User: The target is an acyl carrier protein from Streptomycetaceae.

Target sequence: MTTSAPESTAQVVSSEEIRDMLLNLVASYLEQPVTDIRSDVKLLDYGLDSIFALTLCGDVEDEYGIEVKSTLAWDYPTIDAITGFLHEALSERV

Starting nanobody, numbered sequentially like the target: QVQLVESGGGLVQAEGSLRLSCLVSGDITNILFLGWYRQAPGKQREFVARIYRNGNPFYADSVRGRFTISKDNSKKTLYLQMGSLQPEDTAVYYCRLRSRGTYWGQGTQVTVSS

Co-folded model of the target and the binder:
């Protein structure tokens, strides 16, 4: 008799959920409506500084329970790029 | 000092409905979002829904179309209207507030019988 393997029942965090969270975090830091933030624009083009970049890292770590490098926003310069990184990292954790 | 108190959980049959409430007390500034999370026995706590300061909601795929998150700022209360409940929705449901820090309620049990 084969044993069942009920591993991997954890819900995978979708790219859409991650992108939605990141758009709203960035909009909050800039004090702008989320509709003014595009996921394919470099964060530096919005004029975000190193304090913002570290705040983003902390908020991502708090939301998803992972560690990220303090260079996250430079290594992955758009919301789309950060979304892809996080989606992969969280999927590997599952 | 911020406190979150959930209520409205209970036992309900499949296809039934429940409405959860979360009363927020204390001085809170710069709220980013309020949300609901749930944890079934032996599983990780998972995201259910959140509502941002501007009123925009976001839902986990598993509940989209069945659950509705809302808030009443005058009553300082977050709501989760749960419809078309299924046994897999059985969990302890937690209210969460994200601002400069994060705050959790104590949880309320929802049990959906088949």
């Amino acid at each position: 008799m084969t044993t069942s393997a009920p591993e991997s029942t954890a819900q995978v965090v979708s790219s859409e959920e991650i992108r939605d969270m990141l758009l709203n975090l960035v909009a909050s830091y800039l004090e702008q409506p989320v509709t003014d933030i595009r996921s394919d624009v470099k964060l530096l083009d919005y004029g975000l500084d190193s304090i913002f970049a570290l705040t983003l890292c902390g908020d991502v770590e708090d939301e998803y329970g992972i560690e990220v490098k303090s260079t996250l926003a430079w290594d992955y310069p758009t919301i789309d790029a950060i979304t892809g990184f996080l989606h992969e990292a969280l999927s590997e954790r599952v | 000092q911020v406190q979150l108190v959930e209520s409205g959980g209970g036992l309900v049959q499949a296809e039934g409905s429940l409405r959860l409430s979360c009363l927020v007390s204390g001085d809170i500034t710069n709220i980013l979002f309020l949300g609901w999370y749930r944890q079934a026995p032996g599983k990780q706590r998972e995201f259910v829904a959140r509502i941002y300061r501007n009123g925009n909601p976001f839902y986990a795929d598993s509940v989209r179309g069945r659950f509705t998150i809302s808030k009443d700022n005058s009553k300082k209360t977050l709501y989760l209207q749960m419809g078309s409940l299924q046994p897999e929705d059985t969990a302890v449901y937690y209210c969460r507030l994200r601002s400069r820090g994060t705050y959790w309620g104590q949880g309320t049990q929802v049990t959906v019988s088949s």

Model: All structures and binding effects here are predictions, and none are measured.

User: The first step changes the binder's F to K at position 33 in CDR1 and F to A at position 58 in CDR2. What happens?

Model: The design ranks far worse. F33 lies against target M21, and F58 against target E16, E17 and D20, whereas the variant has no reliable placement. Losing these broad aromatic surfaces may matter, but the edits cannot be judged separately.

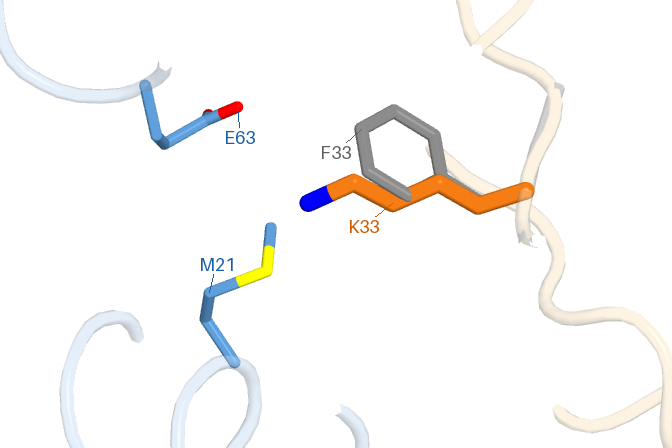
F to K at position 33, overlaid on the earlier pose near target M21 and E63, with old side chains gray, new ones orange and target residues blue. Dashes in these pictures mark polar contacts in a single prediction; the text goes by what most predictions agree on, which may be fewer bonds.

User: What about R to Q at position 53, N to M at position 54 and F to K at position 58 in CDR2, plus R to Y at position 98 in CDR3?

Model: Predicted affinity decreases sharply. Binder R53 and N54 have no stable contacts to lose, but the F58 ring goes, as does the charge that pairs R98 with target D59 and D62. Either loss could explain why no dependable pose emerges.

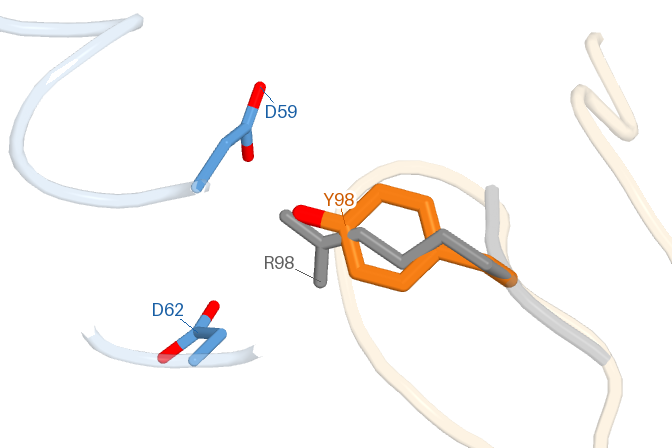
R to Y at position 98, overlaid on the earlier pose near target D59 and D62.

User: And L to Q at position 32 in CDR1, N to T at position 56, R to S at position 96 and R to W at position 98?

Model: This also ranks far worse, with an uncertain pose. Binder L32 only grazes the target and N56 has no lasting contact, but R96 and R98 form salt bridges to target E63, D59 and D62. Removing positive charge opposite that acidic patch is a plausible cause.

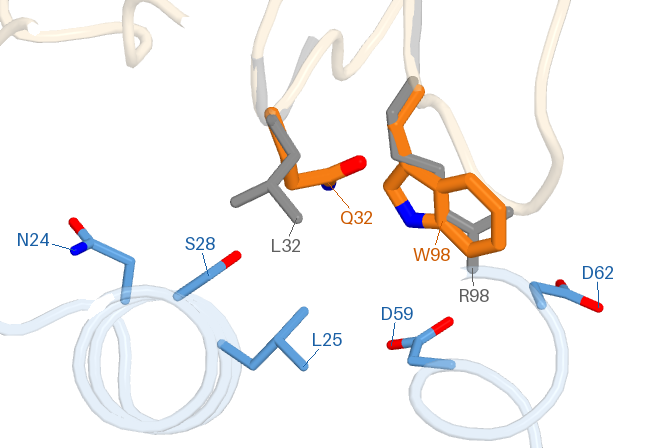
R to W at position 98 and L to Q at position 32, overlaid on the earlier pose near target N24, L25, S28, D59 and D62.

User: How do R to N at position 53 and N to D at position 54 fare?

Model: The pair ranks better and becomes the running best. The binder shifts, yet neither position holds a steady target contact before or after, so the contacts leave the gain unexplained.

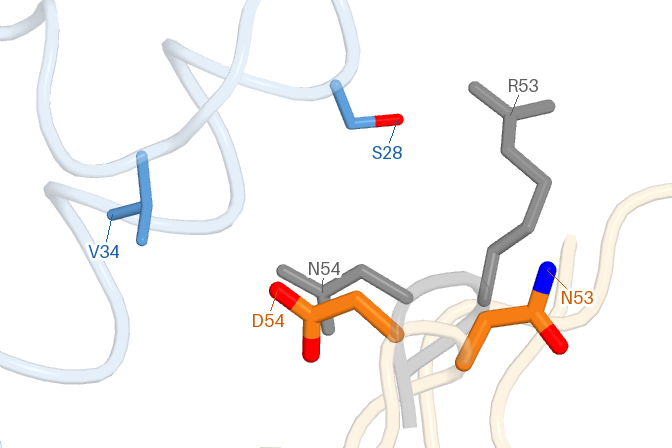
R to N at position 53 and N to D at position 54, with target S28 and V34.

User: Next come R to T at position 50 and Y to W at position 52 in CDR2, with F to Y at position 58 and R to Y at position 98.

Model: Predicted affinity decreases steeply, and the binder cannot be placed with confidence. In the running best, R50 and R98 form salt bridges to target D20 and D59, while Y52 hydrogen bonds to D20. Lost charges or altered rings could each be responsible.

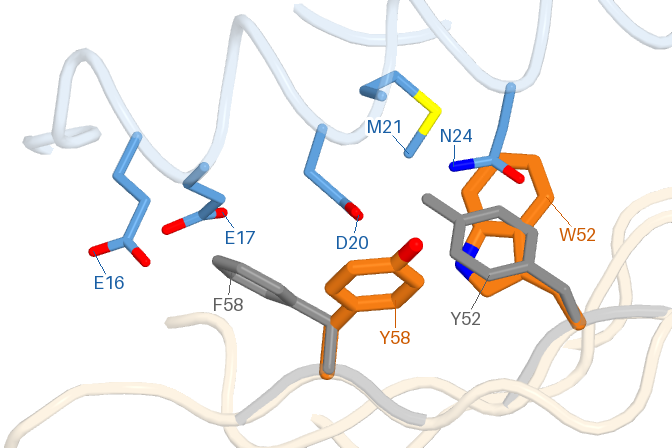
Y to W at position 52 and F to Y at position 58, overlaid on the earlier pose near target E16, E17, D20, M21 and N24.

User: What does F to Y at position 58 do alone?

Model: It ranks far worse. Binder F58 rests on target E16, E17 and D20, and adding just a hydroxyl leaves no trustworthy pose. This particular arrangement may not accommodate the extra polar group.

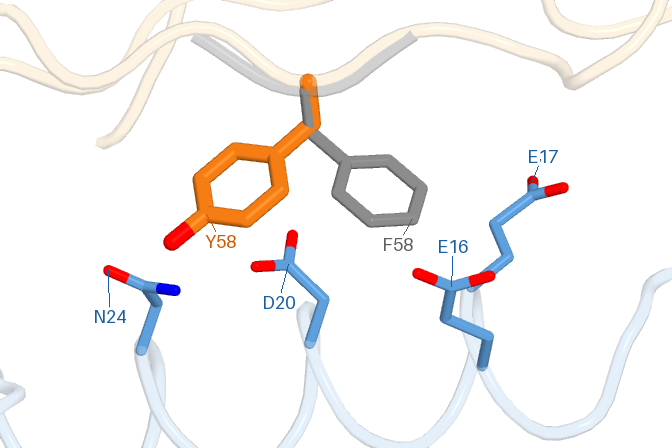
F to Y at position 58, overlaid on the earlier pose near target E16, E17, D20 and N24.

User: And R to W at position 50?

Model: There is a large decrease in predicted affinity, with no clear pose. Binder R50 pairs with target D20, hydrogen bonds to the E17 backbone and lies against M21. Tryptophan is bulky and neutral, probably a poor substitute for a flexible, charged side chain here.

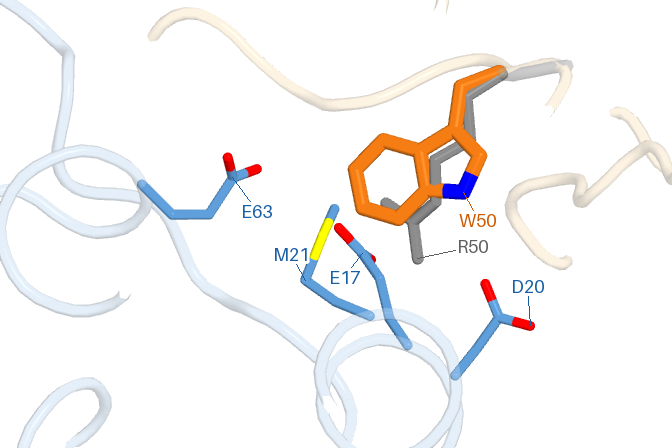
R to W at position 50, overlaid on the earlier pose near target E17, D20, M21 and E63.

User: What about Y to F at position 52?

Model: The variant ranks far worse and its placement is unresolved. Binder Y52 contacts target D20 and N24, and phenylalanine lacks the hydroxyl that bonds to D20. The current pose may depend on that bond.

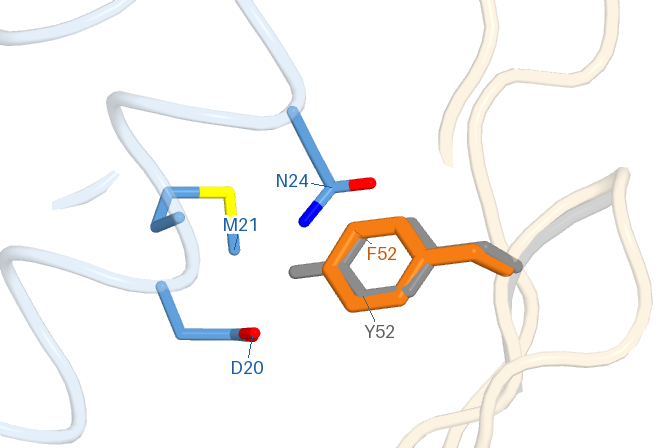
Y to F at position 52, overlaid on the earlier pose near target D20, M21 and N24.

User: How does R to K at position 98 do?

Model: Predicted affinity increases greatly, making this the running best. Lysine keeps the salt bridge to target D59, while the pose shifts and binder L32 gains contact with target S28. The smaller charged tip may let the binder seat better.

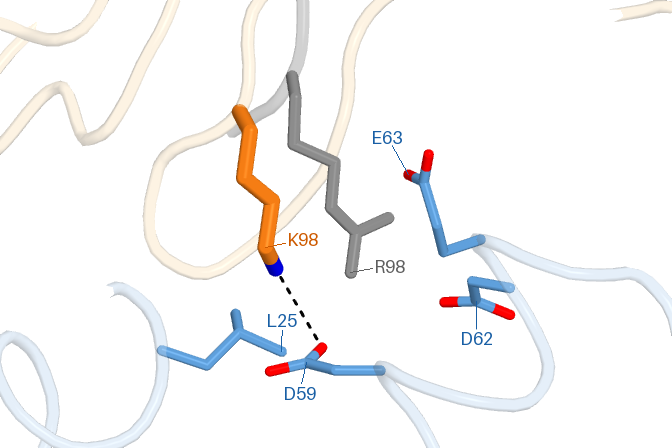
R to K at position 98, with target L25, D59, D62 and E63.

User: Now take L to M at position 32, F to Y at position 33, R to M at position 50 and K to V at position 98.

Model: Together they rank far worse, without a convincing pose. Binder R50 and K98 lose the charges that pair with target D20 and D59, and the side chains against target M21, N24, L25 and S28 change too. The charges are reasonable suspects, though nothing isolates them.

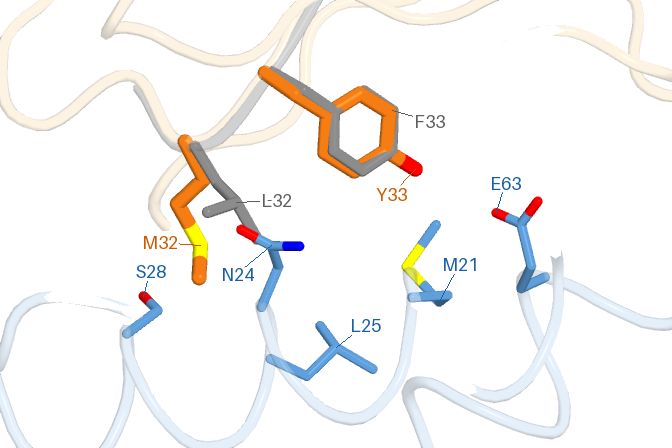
L to M at position 32 and F to Y at position 33, overlaid on the earlier pose near target M21, N24, L25, S28 and E63.

User: What if Y to F at position 52 and F to Y at position 58 come together?

Model: Predicted affinity again decreases sharply. Both rings border target D20 in the running best, but moving the hydroxyl from one to the other yields no reliable pose in this background.

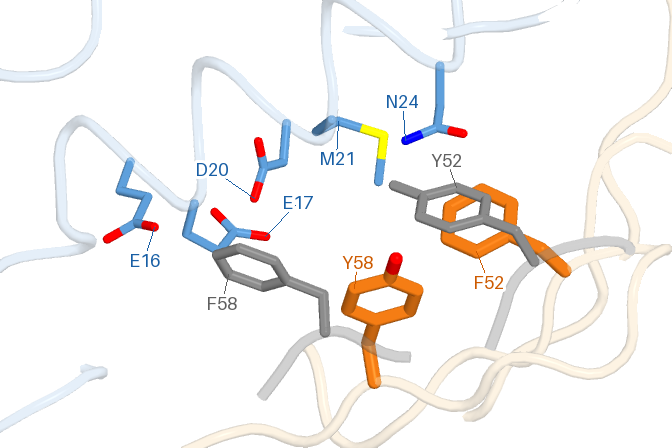
Y to F at position 52 and F to Y at position 58, with target E16, E17, D20, M21 and N24.

User: And L to Q at position 32 alone?

Model: It ranks worse. Binder L32 nestles against target N24, L25 and S28, whereas glutamine keeps only S28, adding a hydrogen bond there. That bond apparently does not repay the lost nonpolar packing.

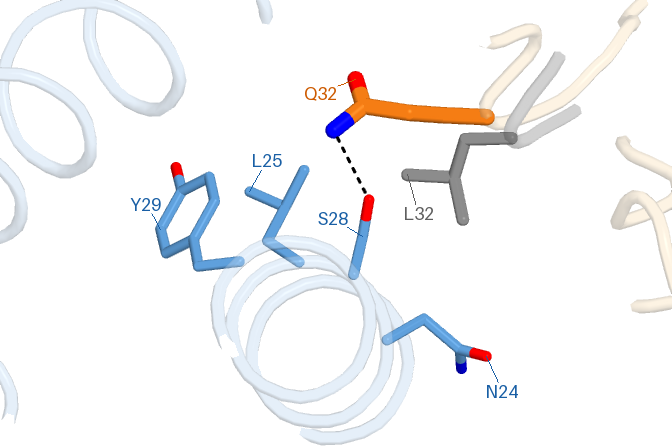
L to Q at position 32, with target N24, L25, S28 and Y29.

User: What about L to A at position 32 with Y to F at position 52?

Model: Predicted affinity decreases. In a shifted pose, binder A32 still touches target N24 and L25, and F52 gains M21 but loses the hydrogen bond to D20. Binder N30 now reaches target S28 and E31, while R50 trades its salt bridge from target D20 to E17 and framework F47 leaves E17. Target D20 thus loses polar partners, which may outweigh the gains.

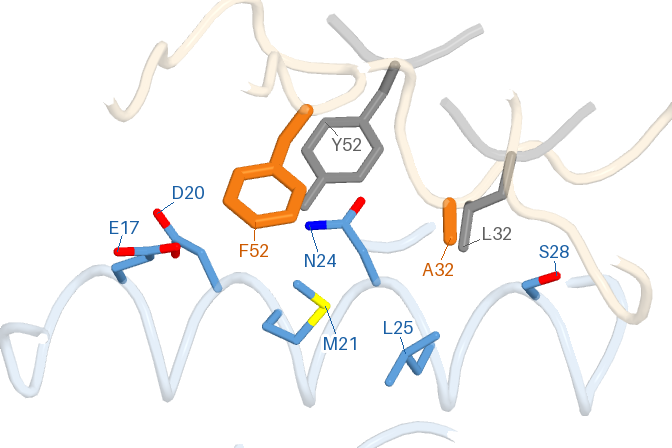
Y to F at position 52 and L to A at position 32, with target E17, D20, M21, N24, L25 and S28.

User: Suppose L to A at position 32 and Y to F at position 52 come with P to I at position 57 and F to Y at position 58.

Model: This ranks better, and all four edits enter the running best. Binder A32, F52 and N30 make much the same contacts as in the previous step, but Y58 now hydrogen bonds to target D20, perhaps replacing the bond from Y52. Binder I57 has no stable target contact, though removing proline could free the backbone. Neither added edit earns the credit alone, and edits that hurt earlier evidently can work in combination.

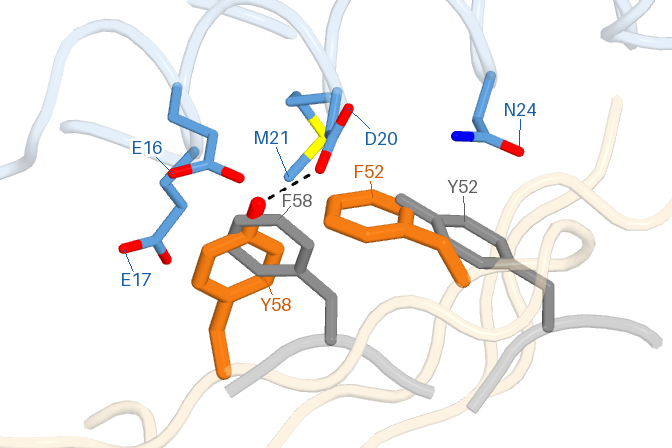
Y to F at position 52 and F to Y at position 58, with target E16, E17, D20, M21 and N24.

User: What does D to N at position 54 do?

Model: It ranks about the same and is not kept. Binder D54 now hydrogen bonds to target N24 and touches V34, but sits near the like-charged D20. Asparagine swaps all this for a hydrogen bond to D20, so relieved repulsion and lost contacts may cancel.

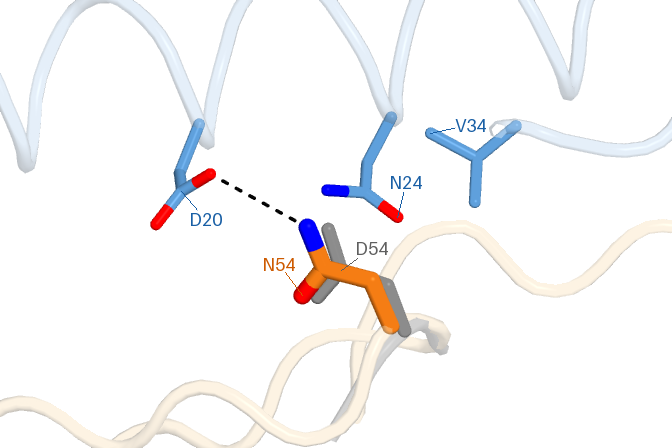
D to N at position 54, with target D20, N24 and V34.

User: How about N to I at position 30 in CDR1, F to L at position 52, Y to H at position 58 and R to H at position 96?

Model: The set ranks worse. Binder I30 keeps the backbone bond to target S28, and H58 keeps the bond to D20. However, L52 loses target M21, and the mostly neutral H96 loses the salt bridge to E63. Either loss could contribute.

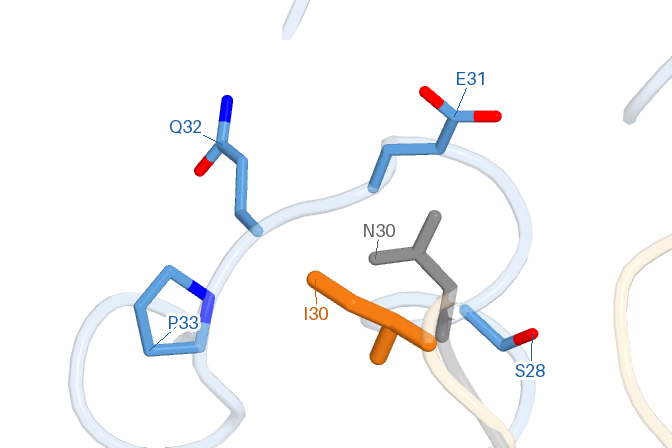
N to I at position 30, with target S28, E31, Q32 and P33.

User: And L to M at position 34 in CDR1?

Model: Predicted affinity is essentially unchanged, so the running best stays. Neither side chain engages the target, and binder R100 loses packing against target E31 at no evident cost.

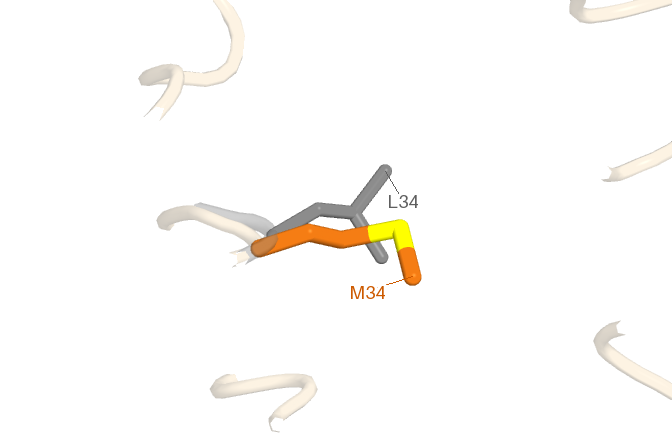
L to M at position 34, with no target residue close enough to draw.

User: What about T to S at position 102 in CDR3?

Model: The ranking holds about level, and the edit is left out. Neither residue has a steady target contact, so dropping a methyl group probably matters little.

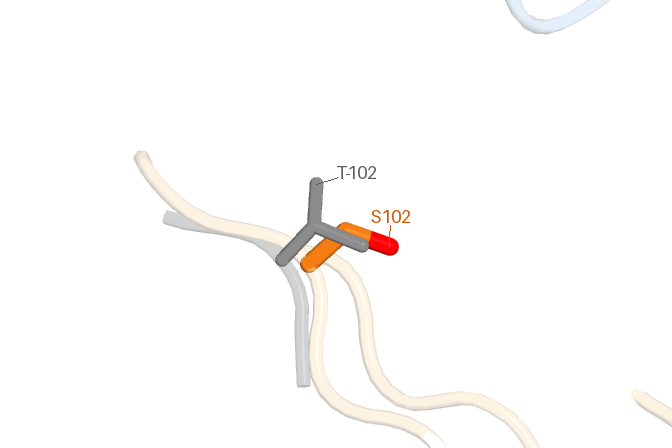
T to S at position 102, with no target residue close enough to draw.

User: What comes of N to S at position 30, F to H at position 52, D to L at position 54 and S to R at position 99?

Model: Predicted affinity decreases greatly. Binder H52 gains a hydrogen bond to target D20 but loses N24, and L54 keeps V34 but loses its bond to N24. Binder S30 retains the backbone bond to target S28, which R99, like the serine, only brushes. Binder K98 also loses packing on target D59. A looser fit around N24 may contribute, but no edit is isolated.

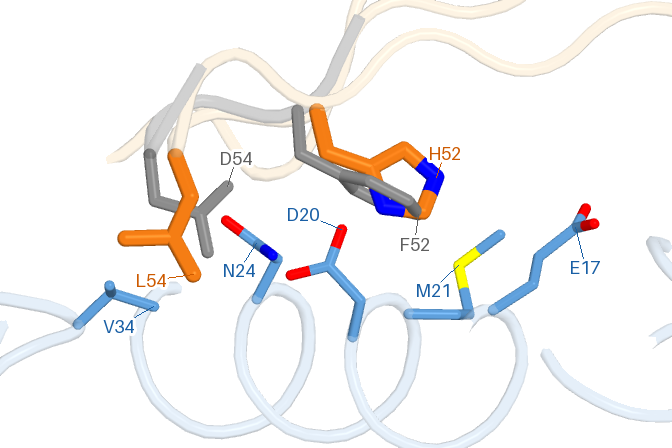
F to H at position 52 and D to L at position 54, with target E17, D20, M21, N24 and V34.

User: Which design is best overall?

Model: The one from step 14, which ranks far better than the start and has a confidently predicted interface. It carries A32, F52, N53, D54, I57, Y58 and K98.

Its sequence: QVQLVESGGGLVQAEGSLRLSCLVSGDITNIAFLGWYRQAPGKQREFVARIFNDGNIYYADSVRGRFTISKDNSKKTLYLQMGSLQPEDTAVYYCRLKSRGTYWGQGTQVTVSS

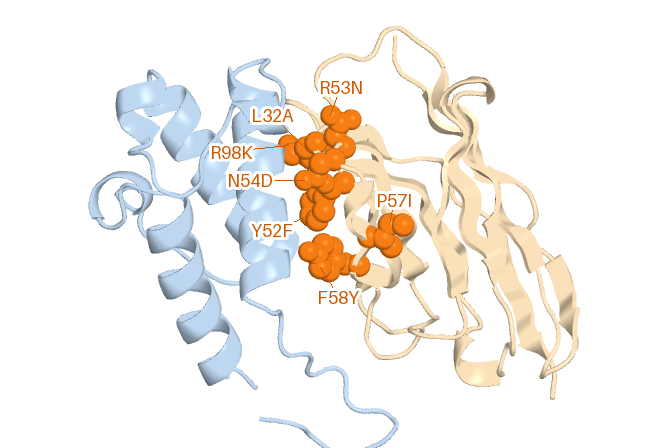
The final complex, with the target pale blue, the binder pale orange and side chains that differ from the start as orange spheres.

User: What does this target want from a binder?

Model: The predictions favor positive charges facing its acidic residues: binder R50 at target E17 and E63, R96 at E63, and lysine rather than arginine at position 98, against D59. Binder Y37 and R100 add polar contacts to target E63 and E31, though neither is varied.

They also favor nonpolar packing along the target helix, with binder F33 and F52 on M21 and A32 against N24 and L25. Target D20 appears to want a hydrogen bond from a binder ring, either Y52 or, in the shifted pose, Y58. Binder position 30 bonds to target S28 through its backbone, while positions 34, 54 and 102 tolerate conservative edits.

The predictions argue against removing those positive charges, placing glutamine at position 32, or swapping phenylalanine and tyrosine at positions 52 and 58 without accompanying edits nearby.